Shaping a nanobody against a Trm112 family protein

The surface covered by this nanobody combined a beta strand, a neighbouring hydrophobic patch on a helix and a cluster of positively charged side chains. It belonged to a Trm112 family protein from the TACK group of archaea.

Target sequence: MKYPTVDIIACPTCKYYPLNLKVFRETKVRAPSVTRKPFCEIFCALHNKYVIELTHIDCEECLTHDIVWGILCCPNCKEYYPIILGVPIMYPPYLRQNLRIKALLNIFTRKFRLDLANILCNT

Starting nanobody: QVQLQESGGGLVQAGGSLRLSCAVSGITLSDDNMYWYRQAPGKQRELVAIIFVNGQTFYADSAKGRFTISRDNTKNTVYLQMDNLKPEDTAVYYCNAFEDDREYWGQGTQVTVSS

The two are predicted to dock like this:
Amino acid sequence: MKYPTVDIIACPTCKYYPLNLKVFRETKVRAPSVTRKPFCEIFCALHNKYVIELTHIDCEECLTHDIVWGILCCPNCKEYYPIILGVPIMYPPYLRQNLRIKALLNIFTRKFRLDLANILCNT
Amino acid sequence: QVQLQESGGGLVQAGGSLRLSCAVSGITLSDDNMYWYRQAPGKQRELVAIIFVNGQTFYADSAKGRFTISRDNTKNTVYLQMDNLKPEDTAVYYCNAFEDDREYWGQGTQVTVSS
Repeated sequence: MKYPTVDIIACPTCKYYPLNLKVFRETKVRAPSVTRKPFCEIFCALHNKYVIELTHIDCEECLTHDIVWGILCCPNCKEYYPIILGVPIMYPPYLRQNLRIKALLNIFTRKFRLDLANILCNT
Repeated sequence: QVQLQESGGGLVQAGGSLRLSCAVSGITLSDDNMYWYRQAPGKQRELVAIIFVNGQTFYADSAKGRFTISRDNTKNTVYLQMDNLKPEDTAVYYCNAFEDDREYWGQGTQVTVSS
């Protein structure tokens, strides 16, 4: 997942925007071409600020980061959405209670601190 | 190969301050989240603070407004500044890292806050 993904997503449960990003692991990759600056329209997740509040941005540096493990928190409804192997799992809460989905999340819990999700998102 | 070494603990009176340090080797601080935990006698180890790879921080409710986590990447060291200490902050404080699904812990440093 790239930091700019946060610019274009909202909470799938309550539609709140923007979600709060907590990064547990990222890798550095070759940046794609930046066709515009600022690359994001509304919210810059790299700086955790709205684009209109920024004086300096480095979208080339931003796009060299690839988020492997993390959590997206909704500050409104307190739901969380894990990022697993670079993929944000944007399921409604009732689908995460499915035994098959629970088993999948349990396999990856030790790899990326999903054990902290409730603490990080329910404050 | 990964080593975490805490220091800066000790005995302090209530209302006092301490700065804990965690010297890190075998990993690069800018690539990993760093954690502070504490464990009081007879209690489970609990999260105190996180510094994320992107520089954001998180604090447990018990630490908010009193504790500050920081890092110095040139010294490969993580700090926990603890202000307005209370007797309930008495615990062994541990530095923690999570690298390639392996969890690393320091040996801990004792913090004792007297009334």

Structures were computed, and each mutation's effect was inferred from the predicted interface, so nothing here was measured. Residues are numbered sequentially along each chain, not by an antibody scheme.

In the starting design, which served as the first lead, the nanobody's CDR1 and CDR2 loops lay against the target strand from K22 to E26. CDR2 also reached the target's hydrophobic I119 and L120, while CDR3 faced its basic R110, K111 and R113.

1. F58L, in CDR2, was expected to hurt badly. The phenylalanine had rested against target I119, L120 and T123, whereas the leucine variant could not be placed reliably on the target. Leucine is also hydrophobic, so the patch probably called for the reach or flat face of a ring.

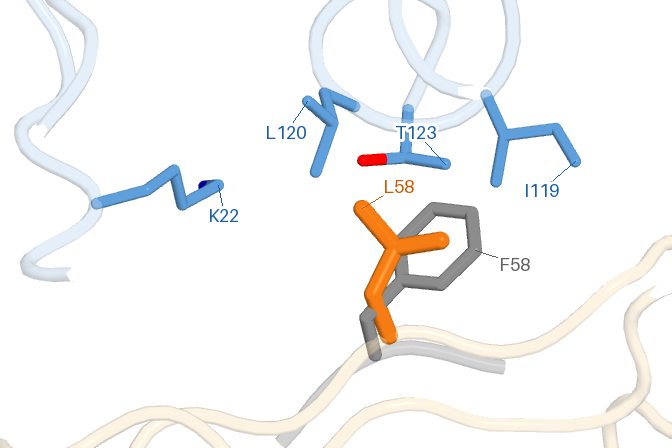
F58L near target K22, I119, L120 and T123, with the old side chain in gray, the new one in orange and target residues in blue. Only one of the repeated predictions is pictured each time, with dashes for its possible hydrogen bonds; the discussion ignores those that don't recur across predictions.

2. A large setback was also expected from N54R in CDR2. The asparagine had only grazed target Y3 and V23, yet with arginine no dependable binding arrangement emerged. Such light contacts did not explain the loss, though a long, charged side chain may have been hard to accommodate.

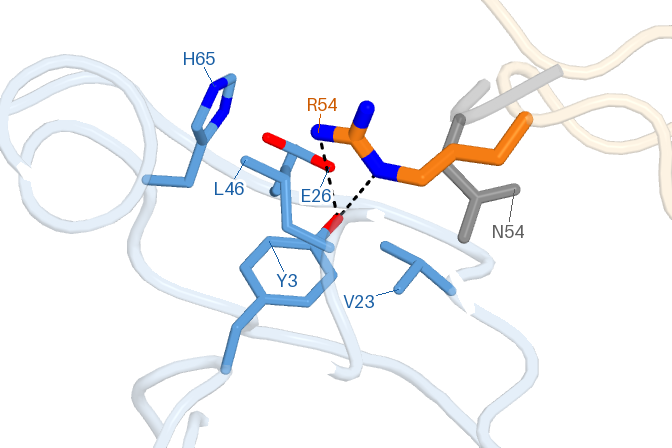
N54R with target Y3, V23, E26, L46 and H65.

3. At the same position, N54L was expected to hurt severely. The light touch on target Y3 and V23 again gave way to an uncertain complex. Leucine is close to asparagine in size, which suggested that the amide's polarity or asparagine's backbone preferences mattered.

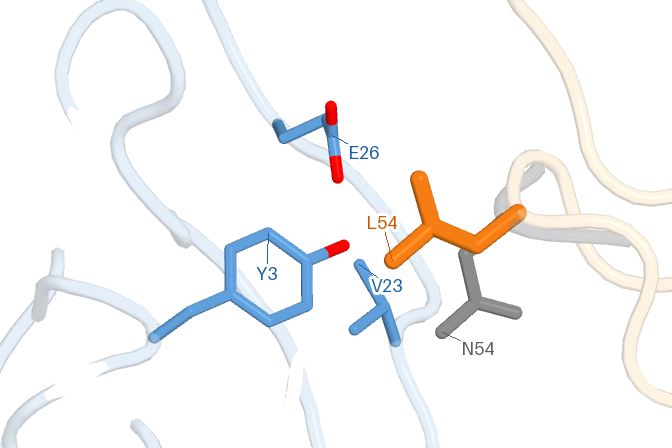
N54L, laid onto the earlier design's pose, with target Y3, V23 and E26.

4. Together, D31W in CDR1 and F58Y in CDR2 were expected to help, and both entered the current lead. Y58 kept the ring against target I119, L120 and T123, while W31 brushed target F24, R25 and E26, where aspartate had brushed only R25. Nearby, nanobody V53 gained a backbone hydrogen bond with target V23, and nanobody N54 settled against target Y3 and bonded to the backbone of L21. Better seating of CDR2 on the strand may explain the gain, but neither mutation could be credited alone.

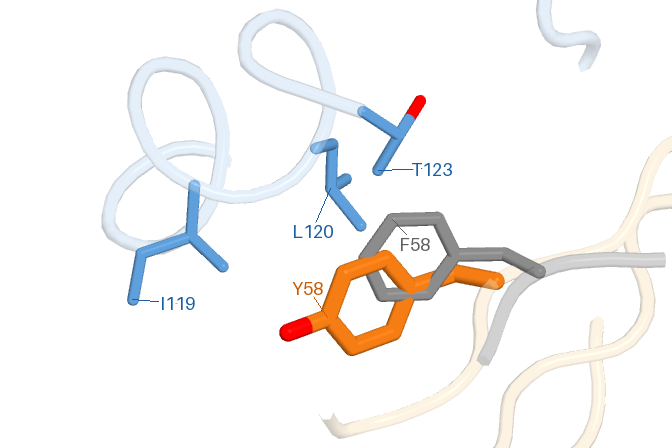
F58Y beside target I119, L120 and T123.

5. W31T, in CDR1, was expected to hurt, though with some doubt. Threonine still skimmed target F24 and R25 but no longer reached E26, and nanobody N33 lost its packing against target F24. The larger tryptophan may have helped position the loop, and it stayed in the current lead.

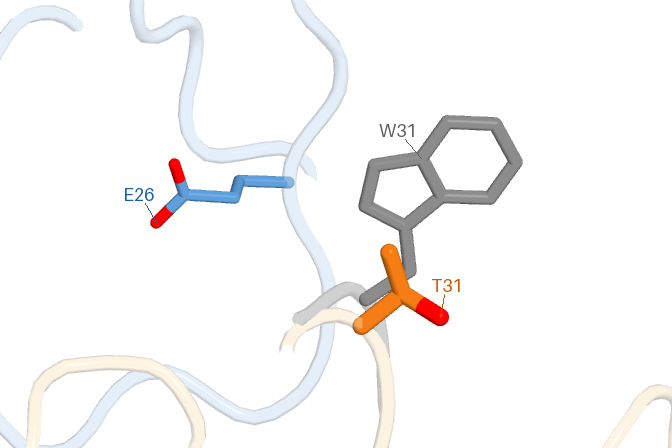
W31T beside target E26.

6. The CDR3 pair F98E and D101L was expected to do great harm. F98 had lain against target K111, F112 and R113; glutamate kept only R113, forming a salt bridge with it. D101 had held target R110 through packing, a backbone hydrogen bond and a salt bridge, whereas leucine simply leaned on K111. The new charge pairs, including one between nanobody D100 and target R25, apparently could not repay these losses.

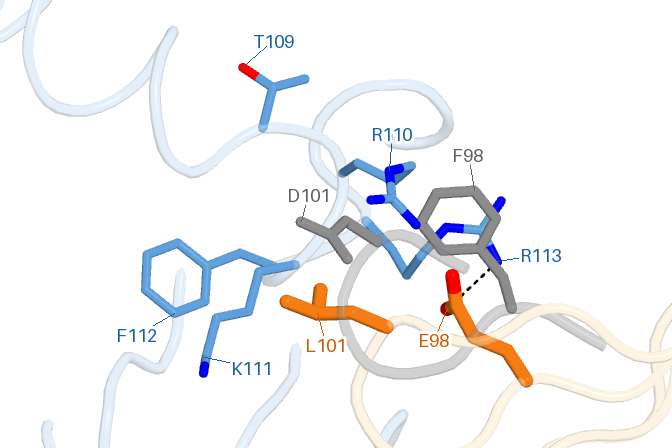
F98E and D101L with target T109 through R113.

7. N54D, back in CDR2, was expected to hurt sharply. In the current lead, N54 sat against target Y3 and V23 and hydrogen-bonded to the backbone of L21 and V23; with aspartate, the nanobody's placement became unreliable. Aspartate has nearly the same shape but is charged and lacks the amide's hydrogen bond donor. Alongside the arginine and leucine results, this pointed to a need for a compact, neutral donor.

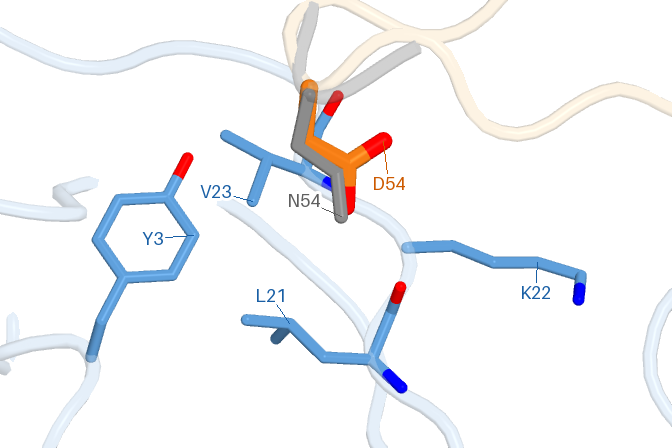
N54D, laid onto the earlier design's pose, with target Y3, L21, K22 and V23.

8. Combining F98E with D101Y was expected to hurt heavily. E98 again paired with target R113 at the cost of the ring's broader contact, and Y101 rested on target K111 instead of holding R110. Nanobody D100 also lost its salt bridge to target K111. F98E was common to this step and step 6, but both also removed D101, so the blame could not be divided.

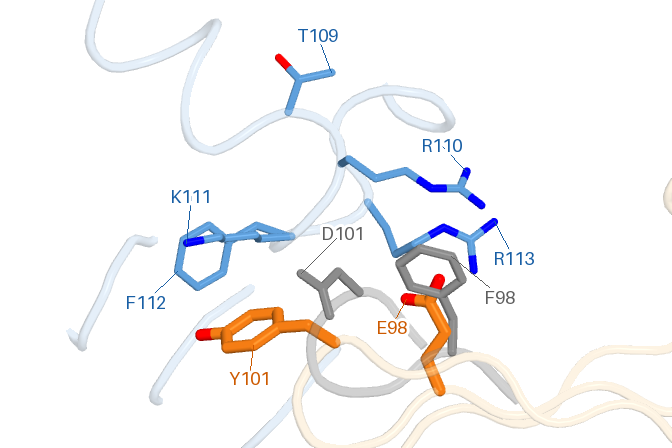
F98E and D101Y with target T109 through R113.

9. For Y58R in CDR2, the expectation was serious harm. The ring covering target I119, L120 and T123 was gone, and no trustworthy complex was predicted. A flexible, charged side chain seemed a poor match for this largely nonpolar patch.

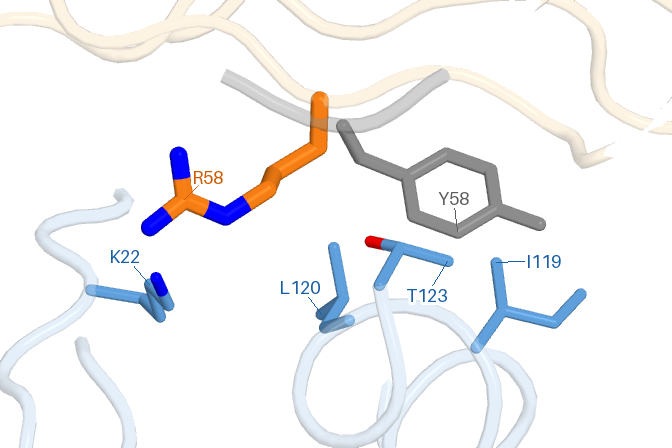
Y58R with target K22, I119, L120 and T123.

10. The CDR1 mutations S30K and N33G were expected to make little difference and were not kept. Neither serine nor lysine at position 30 held a consistent contact. Glycine exchanged asparagine's packing on target F24 for a backbone hydrogen bond with it. Other contacts were traded too: nanobody Y35 replaced V53 against target F24, and nanobody D101 replaced D100 as the partner of target K111. Gains and losses plausibly cancelled.

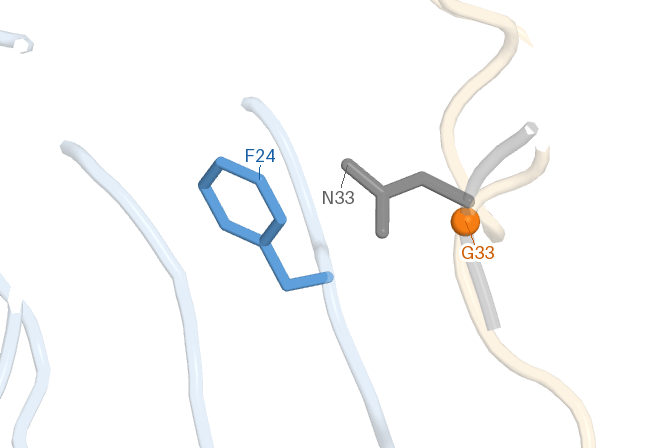
N33G beside target F24.

11. F52Q, in CDR2, was expected to hurt greatly. F52 had spanned K22, V23 and F24 on the target strand and L120 on the helix, and the glutamine variant found no convincing position. A polar amide probably could not replace a ring lodged between these two elements.

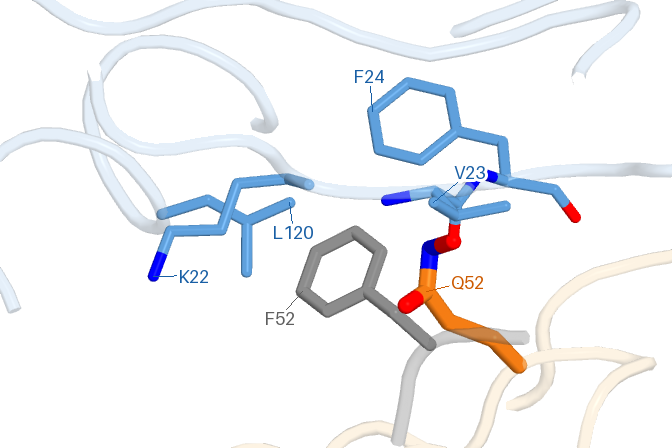
F52Q with target K22, V23, F24 and L120.

12. Major harm was expected when F52Y in CDR2 came with E103Q in CDR3. The modelled complex became too uncertain for contacts to be read. The added hydroxyl may have fitted poorly near target F24 and L120, while glutamine removed the charge that had paired with target R113. Either or both could have been responsible.

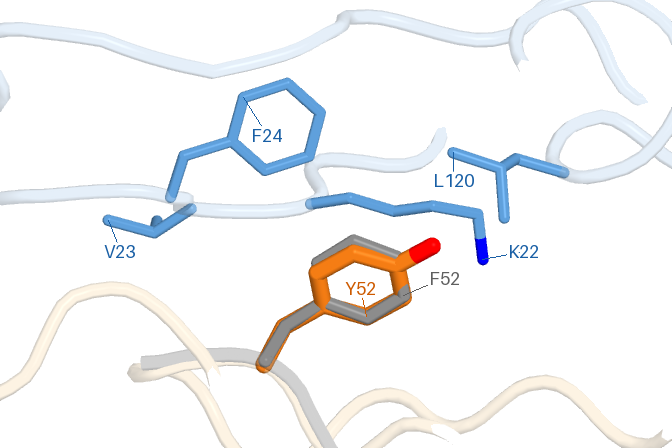
F52Y with target K22, V23, F24 and L120.

13. D32S in CDR1, made with Y58L in CDR2, was expected to hurt badly. The pair removed a salt bridge to target R25 and the ring over target I119, L120 and T123, leaving no reliable arrangement. Leucine at 58 had been damaging by itself in step 1, so this result said little about D32.

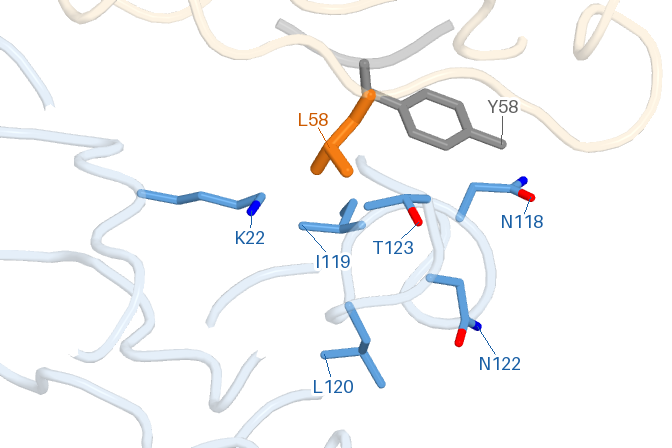
Y58L with nearby target residues, including K22, I119, L120 and T123.

14. Q56S, in CDR2, was expected neither to help nor to hurt, and the current lead kept glutamine. Its hydrogen bond to target N20 gave way to a serine bond with the backbone of L21 and contact with K22. The backbone of nanobody T57 also bonded to target K22, while CDR3 lost contacts with target R110 and K111. Either polar side chain seemed able to find a partner on the strand.

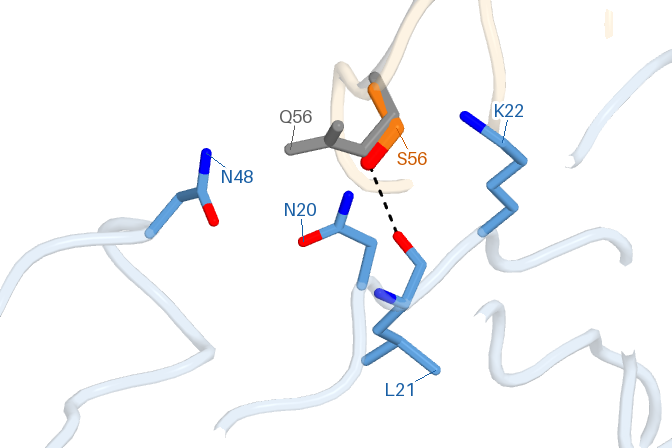
Q56S with target N20, L21, K22 and N48.

15. With F52P in CDR2, the expected damage was large. The nanobody sat differently on the target, and proline only grazed target V23 where phenylalanine had joined strand to helix. As with glutamine, losing the aromatic ring was a likely cause, and proline may also have strained the backbone.

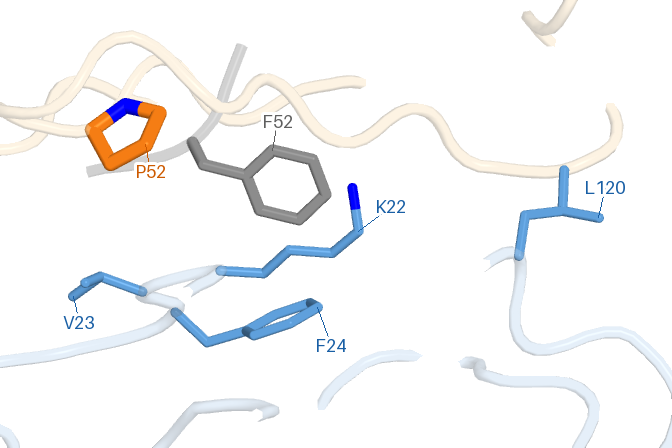
F52P with target K22, V23, F24 and L120.

16. N33A, in CDR1, was expected to help and was carried forward. Asparagine had only rested against target F24, whereas alanine both packed there and formed a backbone hydrogen bond with it. Nanobody W31 and Q56 gained bonds to the backbone of target E26 and L21, respectively, although nanobody V53 and F98 lost some packing. Glycine in step 10 had made the bond without the packing, so a methyl group may have been small enough to let the backbones meet yet large enough to keep contact.

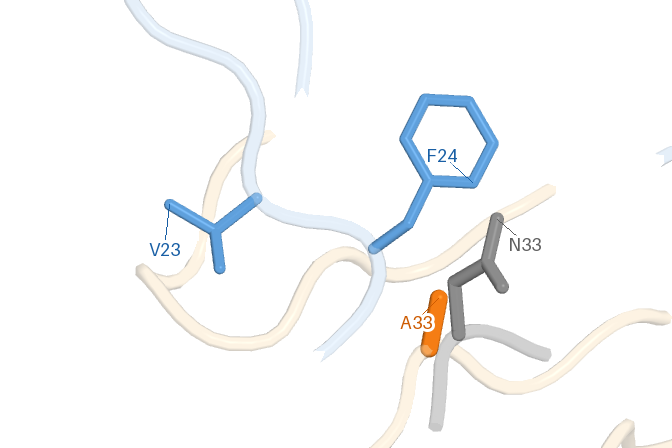
N33A with target V23 and F24.

The best design came from step 16 and carried D31W, N33A and F58Y. Together these mutations were expected to help greatly relative to the start, and the interface was predicted with confidence.

Final nanobody: QVQLQESGGGLVQAGGSLRLSCAVSGITLSWDAMYWYRQAPGKQRELVAIIFVNGQTYYADSAKGRFTISRDNTKNTVYLQMDNLKPEDTAVYYCNAFEDDREYWGQGTQVTVSS

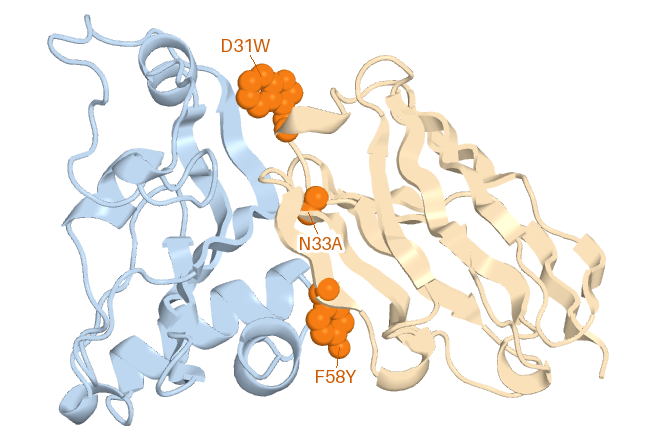
The final complex, with the target in pale blue, the nanobody in pale orange and the side chains from D31W, N33A and F58Y as orange spheres.

Overall, the predictions favored a binder that hydrogen-bonded along the target strand and covered the adjacent hydrophobic patch with rings. In CDR2, that meant phenylalanine at 52 against target F24 and L120, asparagine at 54 beside the strand backbone, and an aromatic residue at 58 over target I119, L120 and T123. Position 56 accepted glutamine or serine. In CDR1 they favored a small alanine at 33 and probably a bulky tryptophan at 31, which joined nanobody V53 in pairing backbone to backbone with the target.

Around this core, the nanobody's acidic D32 and D100 met target R25, D101 met target K111 and E103 met target R113, while nanobody F98 lay against target F112, although none of these was tested alone. The predictions argued against losing the ring at 52 or 58, putting a charged or hydrophobic residue at 54, and giving up F98 and D101 together.